An asparagine in a loop, just after a lysine and an arginine, marks the site considered here on an ACT domain-containing protein from Alphaproteobacteria. The binder is an antibody Fv. All structures and all effects on binding are computed, not measured, and reflect how a predictive model judges the interface.

Target sequence: MPRSRVHPAPSARVFCFSVQADADPGVMPRVLELFAKRNLVPDRWVSDVTGTTRRELSIDLQVAGLTPETSAYIARCLRQICGVTTVLTSEKGWGRPAERTER

Starting design: VH: EVQLVQSGAEVKKPGASVKVSCKASGYTLTKYWIHWVRQAPGQGLEWIGYILPYFSYTTYRRKFQGRVTMTADTSTSTVYMELSSLRSEDTAVYYCARGGRDEYGLAYWGQGTLVTVSS VL: DVQVTQSPSSLSASVGDRVTITCRSSQSLLDDLGINGLSWYLHKPGKAPQLLIYEASNRASGVPDRFSGSGSGTDFTLTISSLQPEDFATYYCQQQEDTPNTFGQGTKVEIK

Numbering is sequential along each chain and follows no antibody scheme. Binder residues carry the prefix VH or VL, and unprefixed residues belong to the target. Each step makes one substitution in the running best, initially the starting design, and is compared with it.

## Step 1: VH L52T

In the VH L52T variant, the predicted interaction with the target is weakened. This CDR-H2 leucine rests against V41, which the shorter, more polar threonine hardly reaches. VH W33 also loses contact with F35, and VH Y50 with E33, suggesting that the leucine helps seat the surrounding aromatic residues. It is retained.

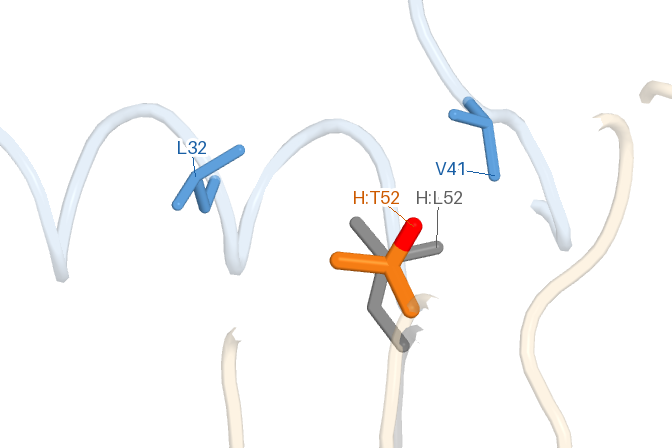
VH L52T, with the old side chain in gray, the new one in orange and target residues L32 and V41 in blue. Each close-up shows one of several predicted models, with close polar atoms joined by dashes; only those that persist from model to model count as bonds in the text.

## Step 2: VH G105K

The prediction is that VH G105K weakens binding. The backbone of this CDR-H3 glycine hydrogen-bonds to the loop asparagine, N39, whereas lysine only grazes it. VH R101 gains a hydrogen bond to the V41 backbone, but packing is lost between VH W33 and L32 and between VH Y50 and E33. A long side chain probably hinders the close approach to N39, and glycine stays.

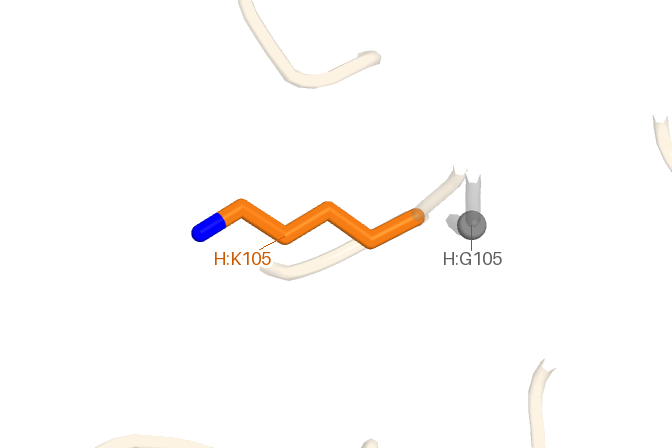
VH G105K, with no target residue near enough to be drawn.

## Step 3: VH Y57F

As far as predicted binding goes, VH Y57F is neutral. The CDR-H2 tyrosine lies against P29, L32 and E33 on a target helix and hydrogen-bonds to E33. Phenylalanine keeps P29 and L32, while both it and VH Y50 let go of E33. The ring's nonpolar packing thus seems to matter more than the hydroxyl. The running best is unchanged.

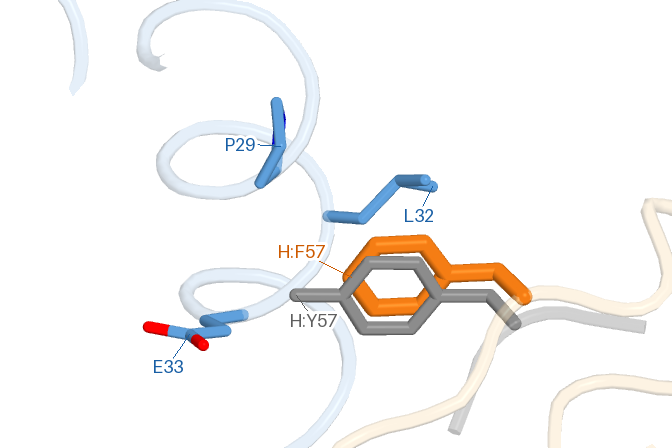
VH Y57F beside target residues P29, L32 and E33.

## Step 4: VH D102Y

In this binder, VH D102Y does not appreciably alter predicted binding. The CDR-H3 aspartate forms a salt bridge with R38, touches L40 and pairs its backbone with those of R38 and N39. Tyrosine gives up the salt bridge and the N39 bond but lies against R38, L40, L66, T70 and I74. The added packing may offset the polar losses. It is not adopted.

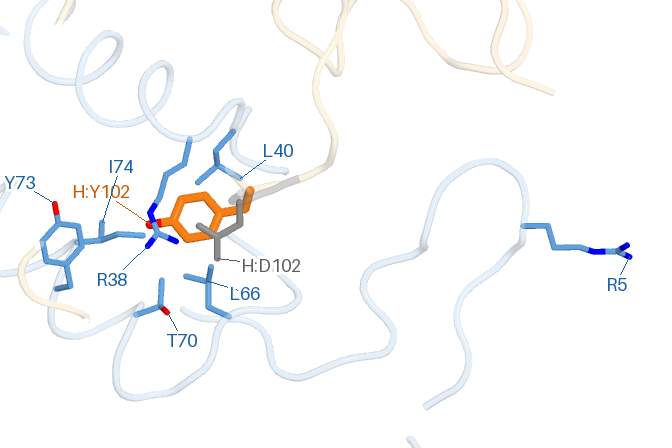
VH D102Y among target residues including R38, L40, L66, T70 and I74.

## Step 5: VH E103P

With VH E103P, the modelled interaction is weakened. The glutamate uses its main chain to hydrogen-bond with N39 and the R38 backbone, while proline makes no lasting contact. The backbone bond from VH D102 to R38 and the salt bridge from VH R101 to D43 also disappear. Proline lacks an amide hydrogen and restricts the backbone, so it plausibly distorts this stretch of CDR-H3. Glutamate stays.

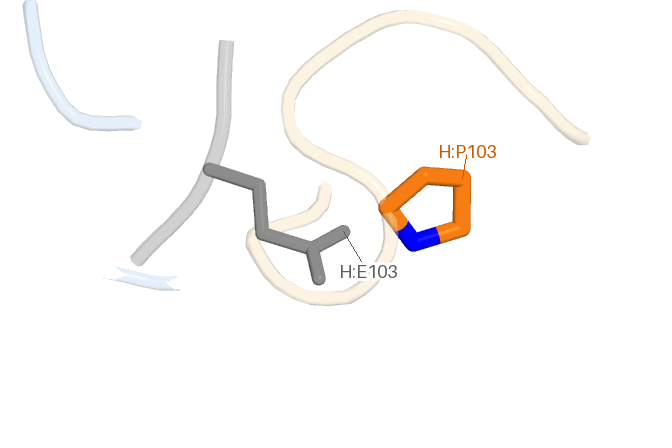
VH E103P, with the old binder laid onto the new pose and no target residue near enough to be drawn.

## Step 6: VH Y57E

VH Y57E is expected to weaken binding greatly, and it is rejected. The variant cannot be placed reliably on the target, so its contacts are unknown. A likely cause is that glutamate removes the ring covering P29 and L32 while bringing a negative charge close to E33.

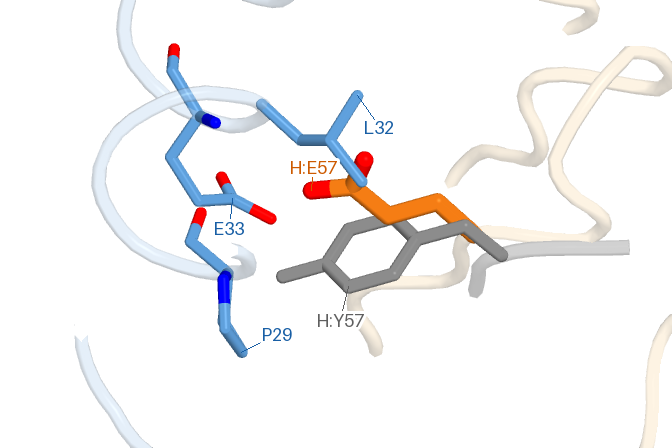
VH Y57E laid onto the earlier design's pose, near target residues P29, L32 and E33.

## Step 7: VH G99T

For predicted binding, VH G99T is severely detrimental. This CDR-H3 glycine only brushes N39, yet the threonine variant yields no trustworthy arrangement of the complex. A branched side chain may not fit here, or the loop may need a conformation that favors glycine. The glycine is kept.

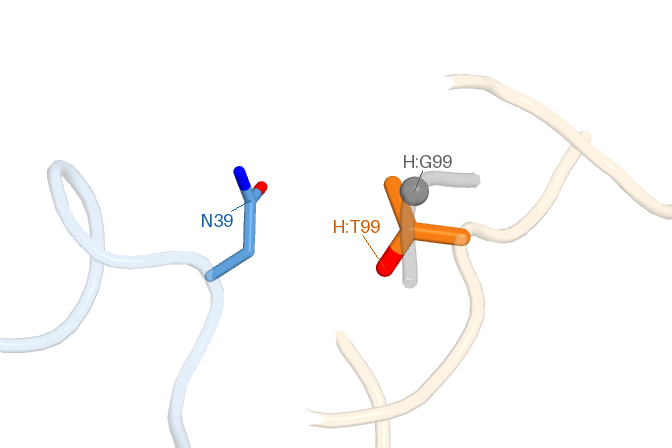
VH G99T beside target residue N39.

## Step 8: VL L33Y

In this binder, VL L33Y reduces predicted binding. The CDR-L1 leucine sits against E69, T70 and Y73 on a target helix. Tyrosine keeps these partners and adds a hydrogen bond to the E69 backbone. Elsewhere, E33 gains a hydrogen bond from VL T99 and loses its packing with VH Y57. These contacts do not readily explain the decline. Leucine stays.

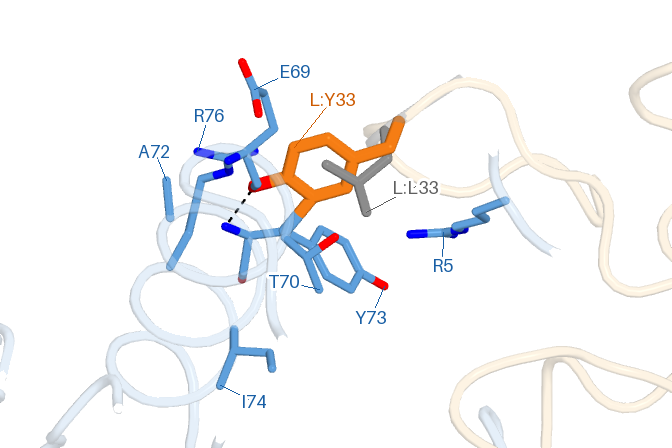
VL L33Y among target residues including E69, T70, Y73 and R76.

## Step 9: VL I35D

In the VL I35D variant, the predicted interaction is strengthened. Isoleucine at this CDR-L1 position merely leans on R5, whereas aspartate forms salt bridges with R5 and R38. VH D102 also gains a hydrogen bond to T70. Matching the positive charge of this patch appears to outweigh the contacts that VH W33 loses with F35 and VH Y50 with E33. The variant becomes the running best.

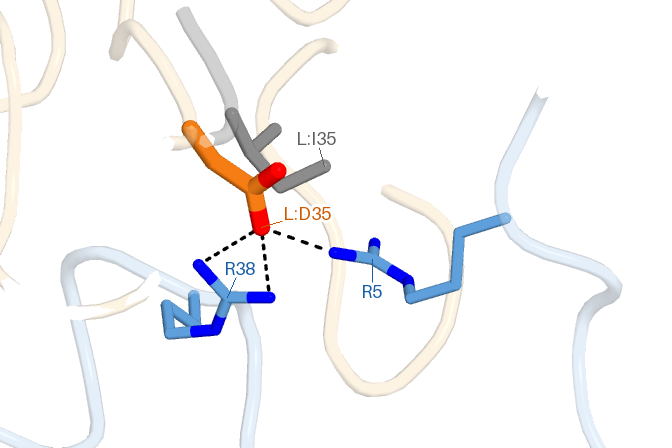
VL I35D with target residues R5 and R38.

## Step 10: VL S57D

The prediction is that VL S57D leaves binding essentially unchanged. Neither serine nor aspartate at this CDR-L2 position holds a persistent contact with the target, so the added charge presumably has no partner to act on. It is not carried forward.

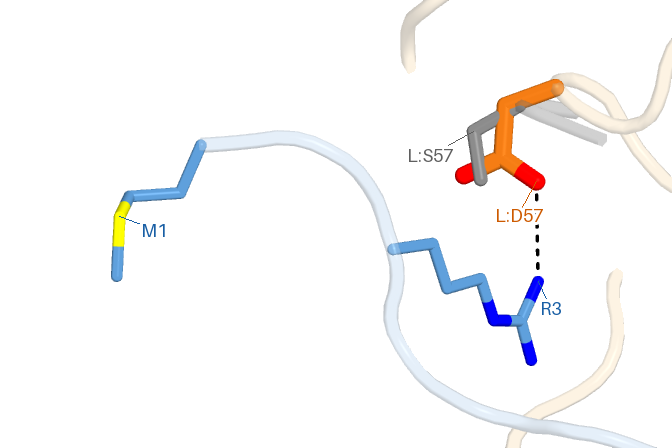
VL S57D with target residues M1 and R3.

## Step 11: VH Y57R

As far as modelled binding goes, VH Y57R is strongly detrimental. Tyrosine covers P29 and L32 in the running best, while the arginine variant has no dependable placement. Since either charge fares badly here and phenylalanine is tolerated, the position seems to need an uncharged ring on this nonpolar surface. Tyrosine is retained.

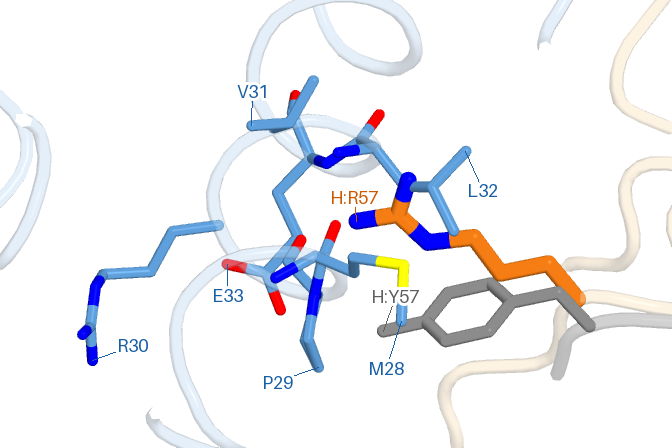
VH Y57R laid onto the earlier design's pose, near target residues including P29, R30, L32 and E33.

## Step 12: VH Y104R

In this binder, VH Y104R boosts predicted binding. The CDR-H3 tyrosine lies against K37 and R38. Arginine keeps the K37 contact but puts its positive charge near R38, so local chemistry does not explain the gain. Farther away, VH W33 regains F35 and VH Y50 regains E33, while VH D102 loses hydrogen bonds to R5 and T70 and VL E55 loses a salt bridge with R5. A shift in overall seating may be responsible. The substitution joins VL I35D in the running best.

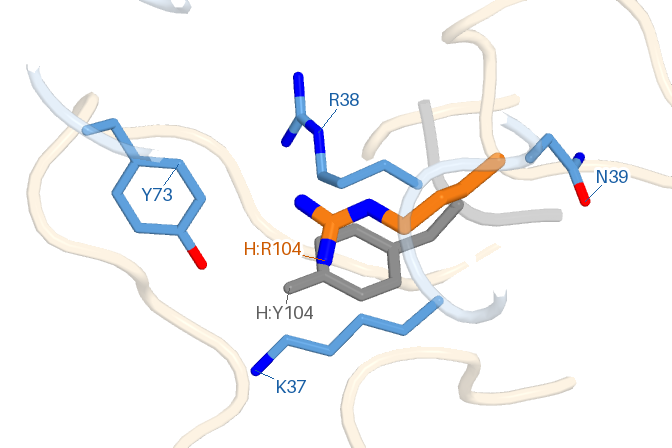
VH Y104R with target residues K37, R38, N39 and Y73.

## Step 13: VL L33Y

When VL L33Y is made in the current running best, the predicted interaction is greatly weakened. Tyrosine still meets E69 and Y73 but loses the leucine's contact with T70, and the hydrogen bond of step 8 is absent. Its poorer showing in both backgrounds suggests that the smaller leucine fits this helix better, and leucine remains.

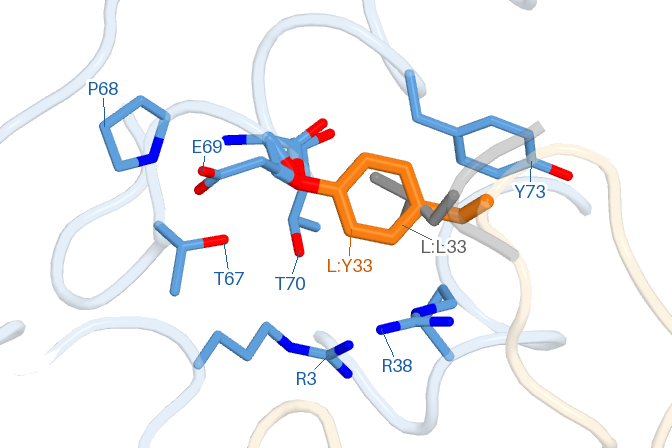
VL L33Y among target residues including P68, E69, T70 and Y73.

## Step 14: VH K31V

VH K31V is expected to weaken binding sharply. Lysine and valine at this CDR-H1 position both make only glancing contact with V41, so the contacts leave this large effect unexplained. Lysine is kept.

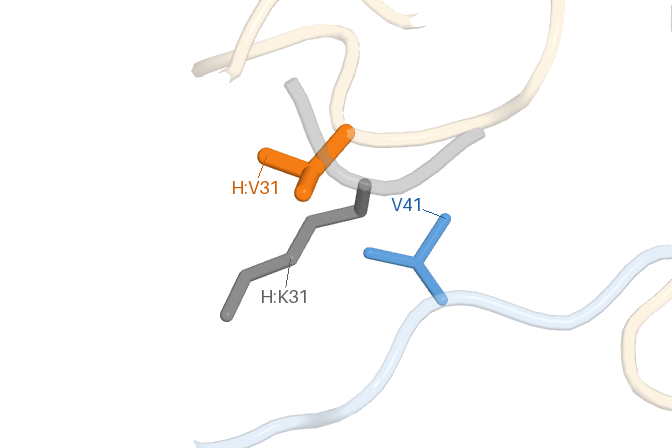
VH K31V beside target residue V41.

## Step 15: VH F55Y

For computed binding, VH F55Y is highly detrimental. The CDR-H2 phenylalanine spans L32 and the strand residue W45, whereas tyrosine holds only W45. VH Y50 and VH T59 also lose their hydrogen bonds to E33. The extra hydroxyl may be too long or too polar for this hydrophobic patch. The variant is set aside.

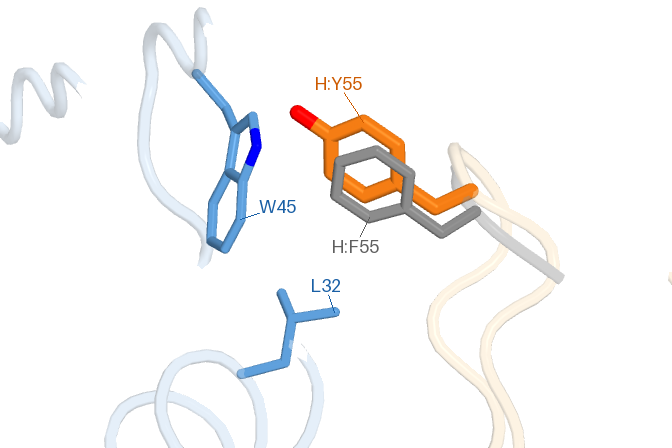
VH F55Y with target residues L32 and W45.

## Step 16: VH F55L

In this binder, VH F55L boosts modelled binding. Leucine also keeps W45 and loses L32, so losing L32 is unlikely by itself to explain step 15. Here the adjacent VH Y54 settles against V41 and R44 and hydrogen-bonds to the W45 backbone, although VH Y50 and VH Y57 lose their bonds to E33. A smaller nonpolar side chain probably lets CDR-H2 approach the strand. The substitution is carried forward.

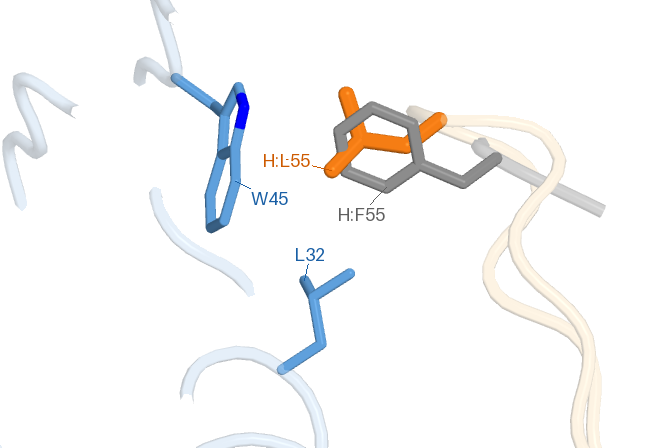
VH F55L with target residues L32 and W45.

## Step 17: VL G34R

In the VL G34R variant, the predicted interaction is preserved. The CDR-L1 glycine skims R3, and arginine is similarly peripheral, just reaching M1 and R3 at the target's amino terminus. There seems to be room for a side chain but little for it to grip. The running best is unchanged.

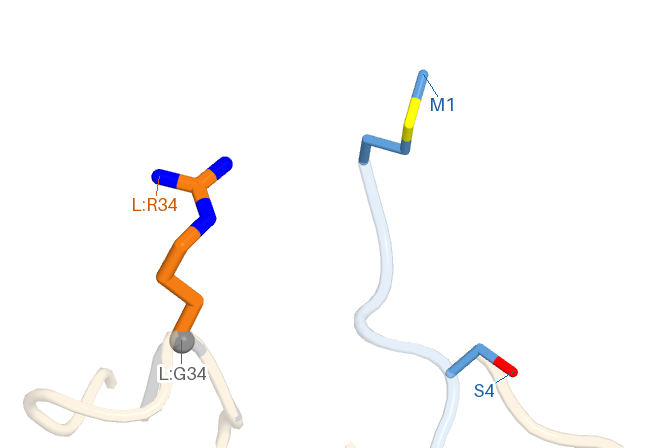
VL G34R with target residues M1 and S4.

## Step 18: VH Y32R

The prediction is that VH Y32R leaves binding about the same. The CDR-H1 tyrosine has marginal contact with V41, and arginine adds only faint contact with the target's E102 and R103. VH R101 loses its salt bridge with D43 and VL Q96 its hydrogen bond to N39, at no evident net cost. It is not adopted.

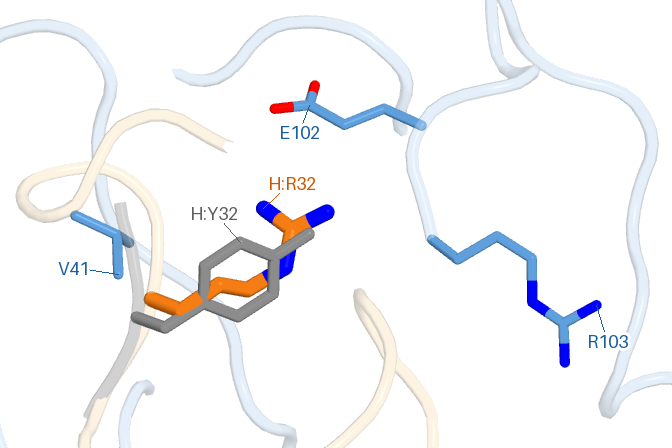
VH Y32R with target residues V41, E102 and R103.

## The resulting design

The overall best design carries VL I35D, VH Y104R and VH F55L. It is predicted to bind far better than the starting design, and its interface is modelled with confidence.

Final design: VH: EVQLVQSGAEVKKPGASVKVSCKASGYTLTKYWIHWVRQAPGQGLEWIGYILPYLSYTTYRRKFQGRVTMTADTSTSTVYMELSSLRSEDTAVYYCARGGRDERGLAYWGQGTLVTVSS VL: DVQVTQSPSSLSASVGDRVTITCRSSQSLLDDLGDNGLSWYLHKPGKAPQLLIYEASNRASGVPDRFSGSGSGTDFTLTISSLQPEDFATYYCQQQEDTPNTFGQGTKVEIK

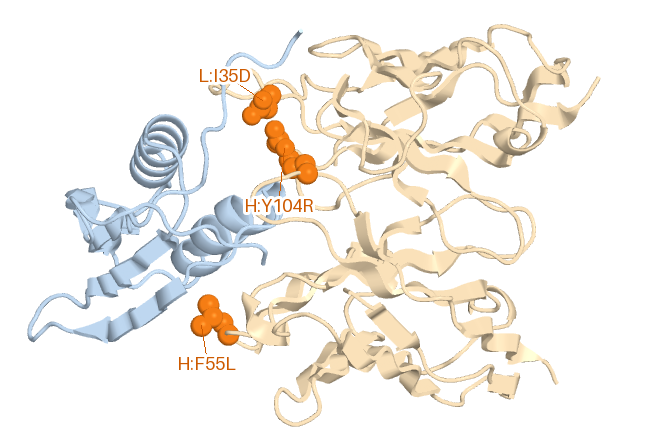
The whole final complex, with the target in pale blue, the binder in pale orange and the side chains that differ from the start as orange spheres.

## What the target wants from a binder

At the center of the site, the predictions favor a CDR-H3 whose backbone hydrogen-bonds to R38 and N39, using VH D102, VH E103 and VH G105, with VH R101 reaching L40, D43 and A64. They favor glycine at VH 99 and VH 105, and arginine over tyrosine at VH 104 despite the nearby positive charge.

On the nonpolar surface, they favor well-fitted hydrophobic side chains: VH W33 across L32, F35 and A36, leucine at VH 52 on V41, leucine at VH 55 with VH Y54 on W45, and an uncharged ring at VH 57 over P29 and L32. Hydrogen bonds to E33 appear dispensable. From the light chain, they favor leucine at VL 33 against E69, T70 and Y73, and acidic residues facing the basic patch, with VL D35 at R3 and R5, VL D31 at R38 and VL E97 at K37.

The predictions disfavor a charge at VH 57, proline at VH 103, bulk in place of the glycines at VH 99 and VH 105, threonine at VH 52, and tyrosine at VH 55 or VL 33. They also disfavor valine at VH 31, although that position scarcely meets the target.